Client: The target is a DoxX family membrane protein, with this sequence: MNENIGHLVALIYGVPFIWIGVKHFIDPEWFEPIVPEILGSARFWVYASGAFEILLGIGIIHPMYRSEAALGMALMLIALYWANLNMWINDIPIGGNTFSNRAHVLRGIIQAALIGAALWIGDWIPSRR

The starting minibinder is: QKKKMSKKEMKKMEKMMEELADLLFDLIFKLFDDDDDGDDKVKSIISIIILLHILQFMMQYYFIYSKRANQ

Predicted complex (target, then binder):
């Protein structure tokens, strides 16, 4: 892959995470329902995850920190998927039987693809080339 | 008041997510198809990443609104 294309891909990957992380600080109440109750303080975890999203997004964009930030992003996405799974468990009894389950499955696929993309951008996946 | 989403808007979002998911899968399958060369693969990769973020944002909004509607 061309080095300039690699920087563009990292930018396209990282900027949306910075954006959503900033939104965690602008309107933390909006995100609080997705924090698993077992963790306790929802406000704290919204702020913490927002900070991680901002820092790791910036780190992926910066070539010097990209590899380490990509690994951190993959780990954070795994943790966030656990929160998403908790939301799925709470939503199943209420209704959208087929579509709601399809939406949750799609969400898992999207998370797996984002994890794979992060690892690929950070050069953690063994090169075929 | 602006945090409330109508049932009509939720259903429109569901349909849009399905359409974007179909596009995402088409692009992913295109990456595994050997009939495309490097420039088309770069375009597909960029499109996939953008689409992943769009779907992630939409699904987050959808499930948050769904949870709030169930309160």
């Amino acid at each position: 892959m061309n080095e300039n294309i690699g920087h563009l891909v990292a930018l396209i990957y990282g900027v949306p995470f910075i954006w959503i992380g900033v939104k965690h600080f602008i309107d933390p109440e909006w995100f609080e329902p997705i924090v698993p109750e077992i963790l306790g303080s929802a406000r704290f975890w919204v702020y913490a995850s927002g900070a991680f999203e901002i820092l790791l997004g910036i780190g992926i964009i910066h070539p010097m920190y990209r590899s380490e930030a990509a690994l951190g992003m993959a780990l954070m996405l795994i943790a966030l998927y656990w929160a998403n799974l908790n939301m799925w468990i709470n939503d199943i009894p209420i209704g959208g039987n087929t579509f709601s389950n399809r939406a949750h499955v799609l969400r898992g696929i999207i998370q797996a693809a984002l994890i794979g993309a992060a690892l690929w951008i950070g050069d953690w996946i063994p090169s075929r080339r | 008041q602006k945090k409330k989403m109508s049932k009509k808007e939720m259903k429109k979002m569901e349909k849009m997510m399905e359409e974007l998911a179909d596009l995402l899968f088409d692009l992913i399958f295109k990456l595994f198809d050997d009939d495309d060369d490097g420039d088309d693969k770069v375009k597909s990769i960029i499109s996939i990443i953008i689409l992943l973020h769009i779907l992630q944002f939409m699904m987050q909004y959808y499930f948050i609104y769904s949870k709030r509607a169930n309160q």

Consultant: The structures and effects discussed here come from computation, so they are plausible predictions that no measurement has confirmed.

Client: What happens with Ile45 to Phe, in the binder's second helix?

Consultant: Predicted affinity is essentially unchanged. Ile45 rests against target Trp120, and Phe keeps that contact while reaching target Val9 and Ala117. The extra hydrophobic contact brings no evident benefit, so the starting design remains the parent.

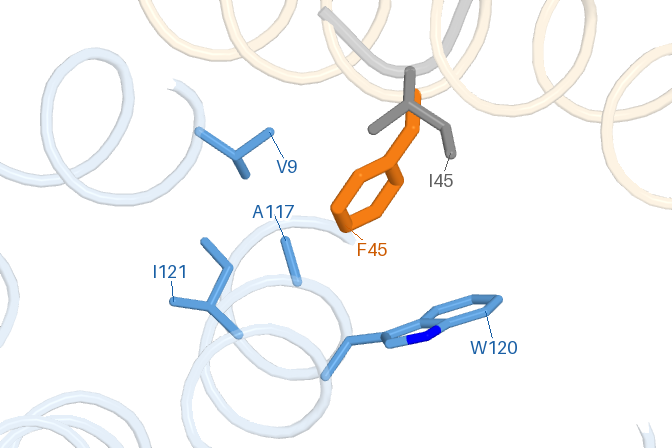
Binder Ile45 to Phe, with the old side chain in gray, the new one in orange, and target residues including Val9, Ala117 and Trp120 in blue. The close-ups each come from a single predicted structure, whose polar contacts are dashed; the text goes by what most predictions agree on, which may be fewer bonds.

Client: And Glu14 to Met in the binder's first helix, together with Gln56 to His in its second?

Consultant: This variant performs about like the parent in silico and is not kept. Met14 trades target Phe99 for Arg102 and Ala103, while His56 lies against target Leu114 as Gln does. Binder Ile50 loses touch with target Ile12.

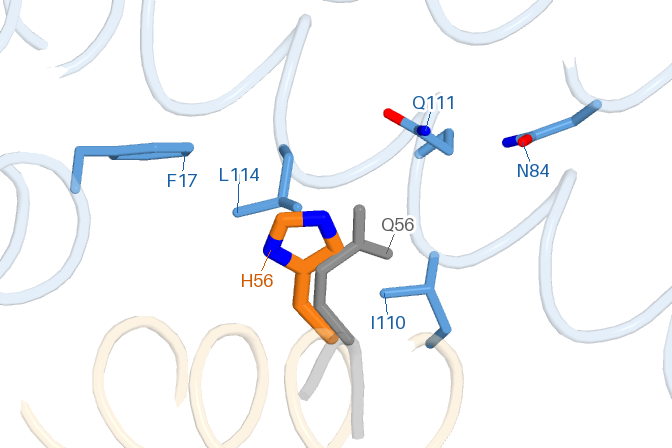
Binder Gln56 to His, near target Ile110, Gln111 and Leu114.

Client: How about Leu24 to Trp with Tyr65 to Val?

Consultant: The pair is predicted to destabilize the complex severely, and is dropped. In the parent, binder Leu24 has no consistent target partner, and Tyr65 leans on target Trp30. The variant cannot be placed reliably on the target, so contacts cannot explain the loss. Bulky Trp might crowd the binder's fold, or Val might suit the helix poorly.

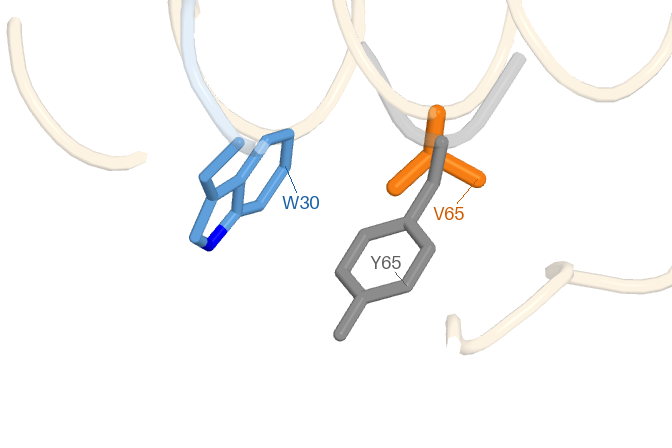
Binder Tyr65 to Val, beside target Trp30.

Client: What does Ile64 to Phe do?

Consultant: It is expected to leave affinity about the same. Binder Ile64 nestles among target Trp30, Phe31 and Ile34, whereas the ring touches Trp30 and Pro33. Some contacts elsewhere disappear, including binder Arg68's hydrogen bond to the target Glu29 backbone. The patch seems to accept either hydrophobic shape, and the parent keeps Ile.

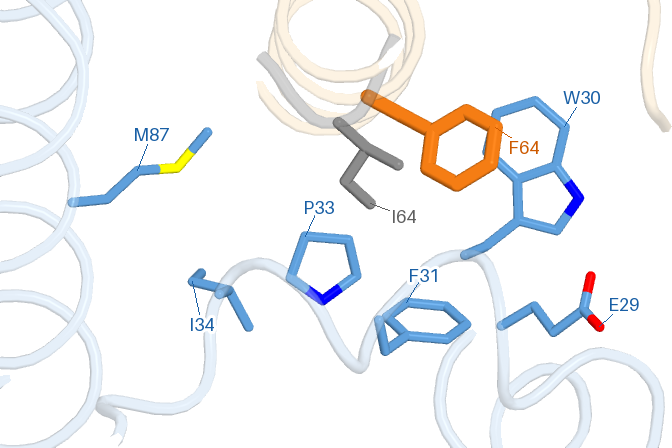
Binder Ile64 to Phe, among target Trp30, Phe31, Pro33 and Ile34.

Client: What about Met59 to Leu, in the binder's second helix?

Consultant: That is predicted to strengthen binding, and the variant becomes the parent. Both side chains touch target Ala103, Leu106 and Arg107, so the contacts alone don't explain the gain. Leu is less flexible than Met and may fill the same space with less freedom to lose.

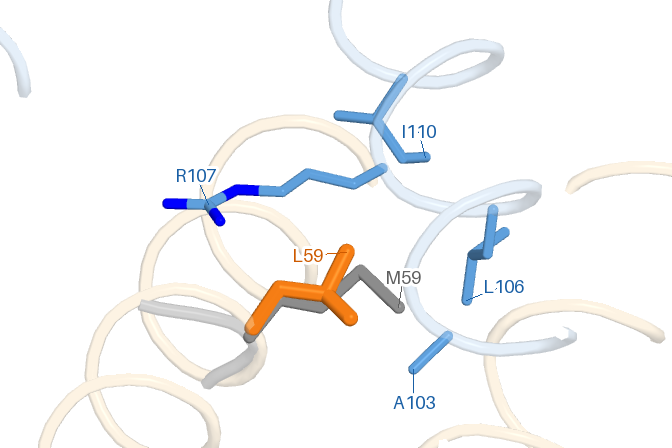
Binder Met59 to Leu, facing target Ala103, Leu106 and Arg107.

Client: And Leu59 to Tyr at that same position?

Consultant: It underperforms in silico, so Leu stays. Tyr retains target Ala103 and Arg107 but loses Leu106. Binder Phe63 also parts from target Ala103, and binder Glu18 from target Phe99. A large, flat ring probably fits here less well than an aliphatic chain and disturbs its neighbors.

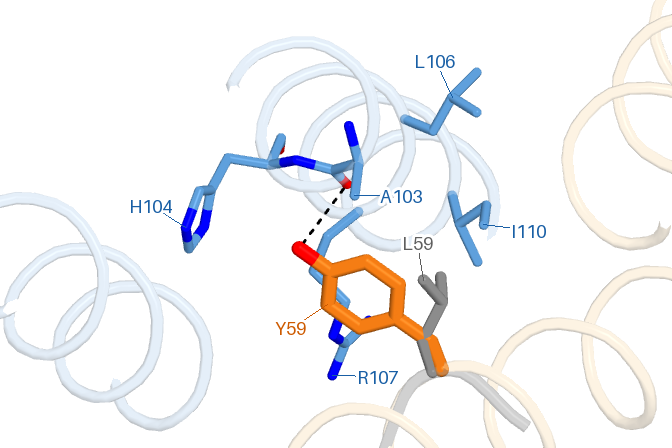
Binder Leu59 to Tyr, with target Ala103, Leu106 and Arg107.

Client: How does Ile46 to Thr with Leu52 to Pro fare?

Consultant: It is a large predicted loss, with no dependable binding arrangement, and is discarded. In the parent, binder Ile46 meets target Ile12, and binder Leu52 sits against target Ile110, Ala113 and Leu114. Thr makes a greasy contact more polar, and Pro interrupts a helix's backbone hydrogen bonding. Pro is the likelier cause, though neither mutation is isolated.

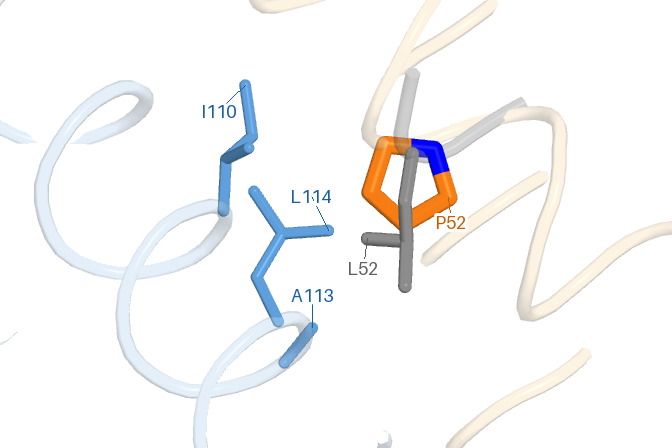
Binder Leu52 to Pro, opposite target Ile110, Ala113 and Leu114.

Client: What comes of Glu14 to Arg plus Ile45 to Val?

Consultant: Binding is predicted to hold steady, and the parent stands. Arg14 touches target Phe99 as Glu does, and Val45 still meets target Trp120. Since the charge at binder position 14 is reversed, the carbon stretch of that side chain may matter more than its tip.

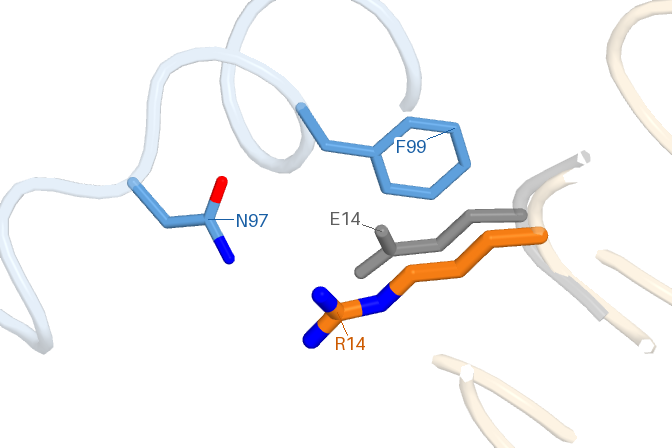
Binder Glu14 to Arg, near target Asn97 and Phe99.

Client: And Ile45 to Val alone?

Consultant: It is also neutral in silico and is not adopted. The smaller side chain keeps target Trp120, although binder Gln56 slips off target Leu114. With Val, Ile and Phe all comparable, binder position 45 appears tolerant of different hydrophobic sizes.

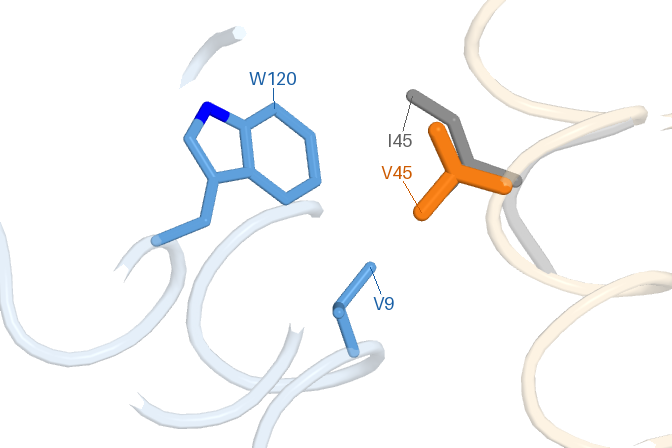
Binder Ile45 to Val, beside target Val9 and Trp120.

Client: What about Phe57 to Ala with Tyr65 to Lys?

Consultant: No appreciable change in affinity is expected, so the parent carries on. Binder Phe57 covers target Pro16, Trp19 and Ile20, and Ala gives all that up. Lys65 takes Tyr's place against target Trp30, plausibly through its long carbon chain. Neither ring seems essential, unless the two effects cancel.

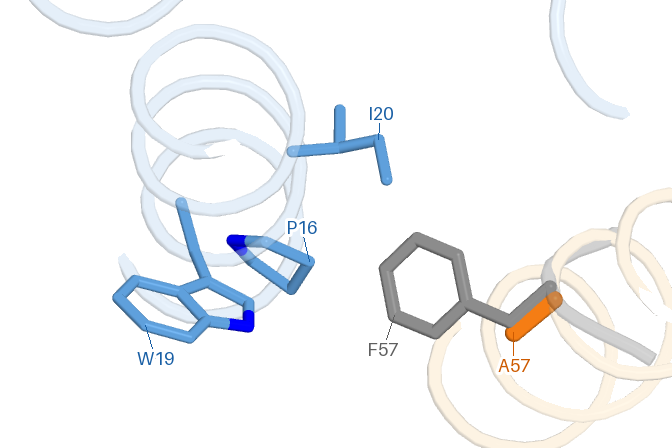
Binder Phe57 to Ala, across from target Pro16, Trp19 and Ile20.

Client: What if Phe57 to Tyr is paired with Phe63 to Tyr?

Consultant: That is expected to enhance affinity, and both mutations enter the parent. Binder Tyr57 keeps only target Ile20. Binder Phe63 touches target Met87, Ala103, His104 and Arg107, but Tyr63 shifts to Ile34, Met87, Trp88, Asp91 and Ile92, hydrogen bonding to Asp91. Tyr plausibly suits this site by offering a ring to the hydrophobic residues and a hydroxyl to the acid.

Binder Gln56 also gains a hydrogen bond to target Gln111, binder Leu59 swaps target Ala103 for Trp88, and binder Tyr62 reaches target Ile92. The rearrangement points toward Tyr63, but the gain belongs to the pair.

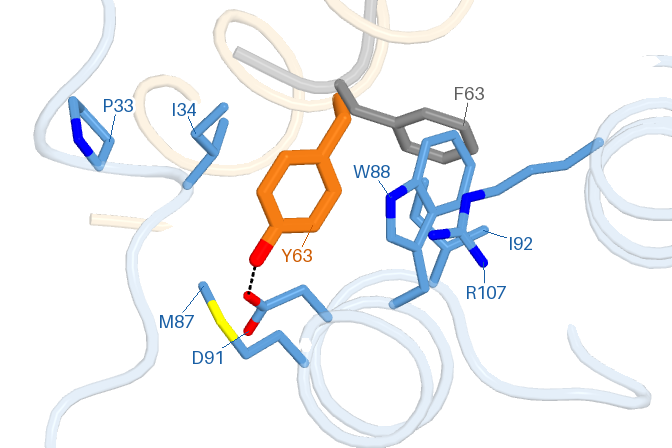
Binder Phe63 to Tyr, among target Ile34, Met87, Trp88, Asp91 and Ile92.

Client: How does the binder do with Leu52 to Ile and Gln56 to Gly?

Consultant: Those mutations are predicted to weaken binding greatly, and neither is kept. Ile52 preserves the contacts with target Ile110, Ala113 and Leu114. Gly56 loses target Leu114 and the hydrogen bond to Gln111, and merely grazes Ile110. Binder Leu59, Tyr62 and Tyr63 also lose target Trp88, Ile92 and Ile34, respectively. Gly may leave a gap and loosen the helix, though Ile could contribute too.

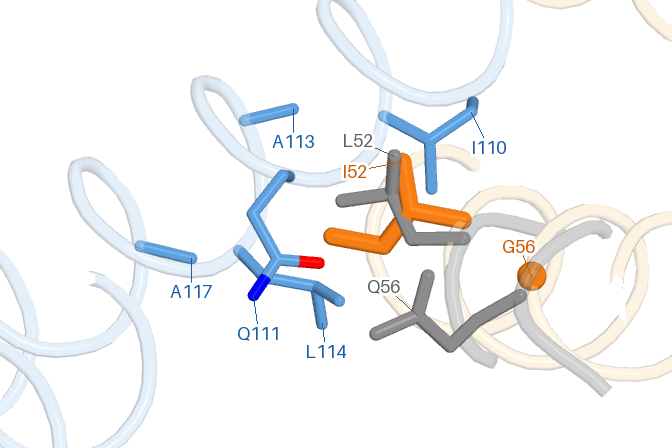
Binder Leu52 to Ile and Gln56 to Gly, along target Ile110, Gln111, Ala113 and Leu114.

Client: What about Ile28 to Val with Tyr61 to Glu?

Consultant: This variant outperforms the parent in silico and replaces it. Binder position 28, in the first helix, makes no lasting target contact with either residue. Glu61 lies against target Trp30 as Tyr does, but adds a hydrogen bond, as a carboxylate can with an indole NH. Binder Ile46 also picks up target Leu8. The new bond may explain the gain, but an indirect effect of Val28 cannot be excluded.

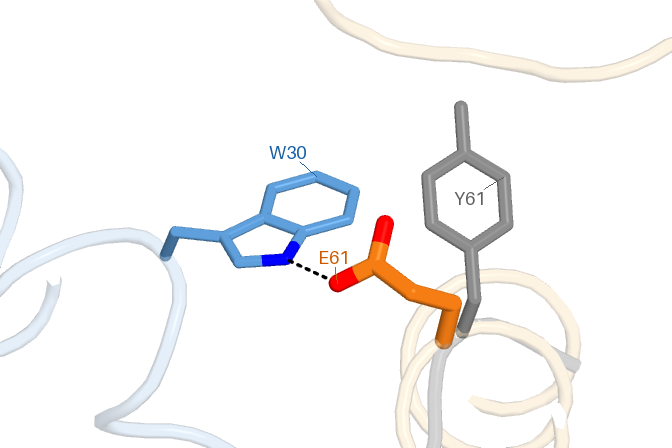
Binder Tyr61 to Glu, next to target Trp30.

Client: And Tyr63 to Pro with Tyr65 to Phe?

Consultant: They are expected to reduce affinity sharply, leaving no trustworthy model of the complex, so the parent stays. Phe65 only removes a hydroxyl from the binder ring beside target Trp30. Pro63 removes the ring that meets target Met87 and Trp88, along with the hydrogen bond to Asp91, and may kink the helix. It is the more probable cause, though untested alone.

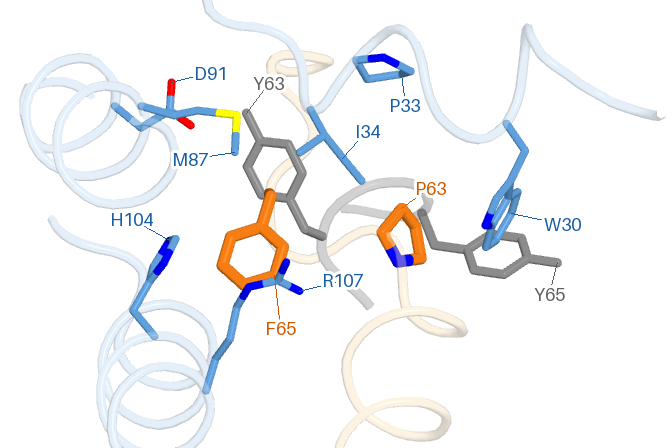
Binder Tyr63 to Pro and Tyr65 to Phe, with target Trp30, Met87 and Asp91.

Client: What happens with Lys2 to His and Phe29 to Asp?

Consultant: Predicted binding stays level, and the variant is set aside. Lys2, in the binder's N-terminal loop, has no regular partner, whereas His2 hydrogen bonds to target Asp27 and touches Glu29 and Trp30. Binder position 29 stays off the target either way, and binder Leu59 loses target Trp88. Ordering a flexible end may cost as much as its contacts provide.

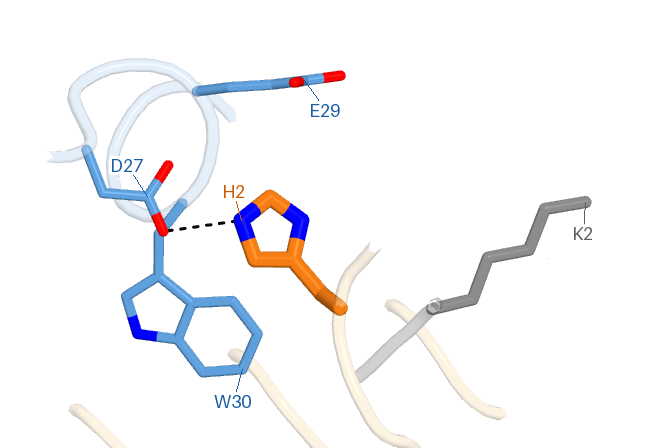
Binder Lys2 to His, near target Asp27, Glu29 and Trp30.

Client: What about Glu14 to Asp?

Consultant: It is a large predicted loss, so Glu stays. Asp is one carbon shorter and no longer reaches target Phe99. Binder Glu18 also loses Phe99, while binder Ile46 and Leu59 lose target Leu8 and Trp88. Since the variants with Met14 or Arg14 hold up, length probably matters more than charge. Asp's weaker helix preference may add to the effect.

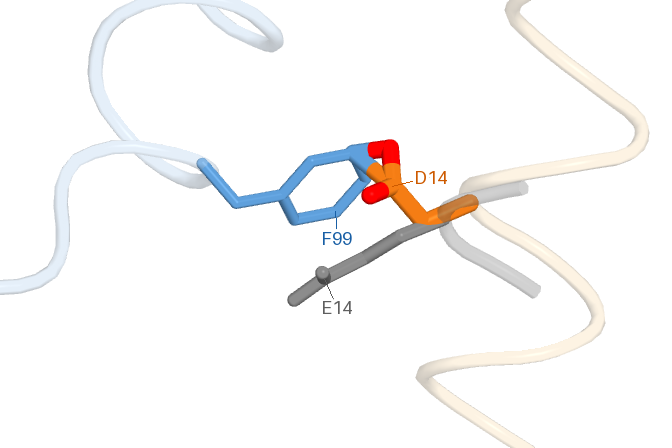
Binder Glu14 to Asp, beside target Phe99.

Client: And Lys2 to His with Lys15 to Ser?

Consultant: The pair matches the parent in silico and is not carried forward. His2 again engages target Asp27, Glu29 and Trp30, while neither Lys nor Ser at binder position 15 settles against the target. Once more, the added loop contacts bring no net benefit.

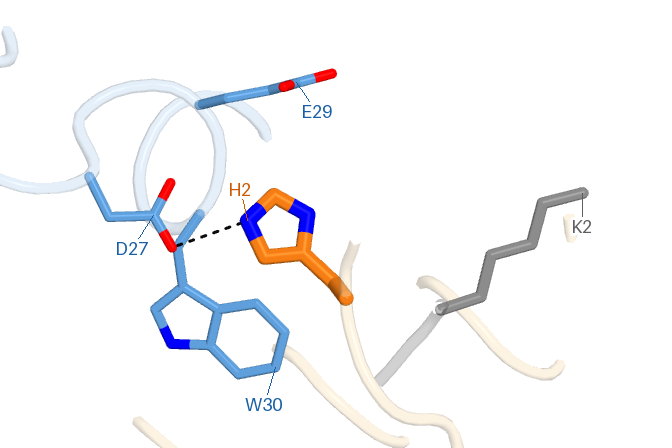
Binder Lys2 to His, shown with target Asp27, Glu29 and Trp30.

Client: Which design is best overall?

Consultant: The one combining Ile28 to Val, Phe57 to Tyr, Met59 to Leu, Tyr61 to Glu and Phe63 to Tyr. It far outperforms the starting design in silico, with a confidently modelled interface. Its sequence is: QKKKMSKKEMKKMEKMMEELADLLFDLVFKLFDDDDDGDDKVKSIISIIILLHILQYMLQEYYIYSKRANQ

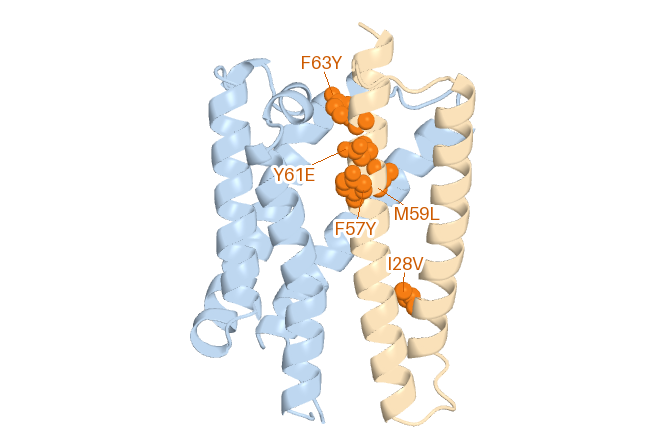
The final complex, with the target in pale blue, the binder in pale orange and the side chains that differ from the start as orange spheres.

Client: What does this target want from a binder?

Consultant: The predictions favor a long, unbroken helix with a largely hydrophobic face. Binder Ile46 and Ile49 cover target Ile12, binder Leu52 meets target Ile110, Ala113 and Leu114, and binder Leu59 meets target Trp88, Leu106 and Arg107. At position 59, Leu is preferred to Met or Tyr.

Polar groups in the favored design have specific partners. Binder Tyr63 hydrogen bonds to target Asp91, Glu61 to target Trp30, Gln56 to target Gln111 and Tyr57 to target Lys23, though none of these bonds is tested alone. The binder's first helix does best with a long side chain at position 14, near target Phe99.

Binder positions 45 and 64 tolerate different hydrophobic residues, and added contacts there or at position 2 bring no predicted gain. The predictions argue against Asp14 and, from paired mutations only, against Pro or Gly within the binding helix and Trp24 combined with Val65.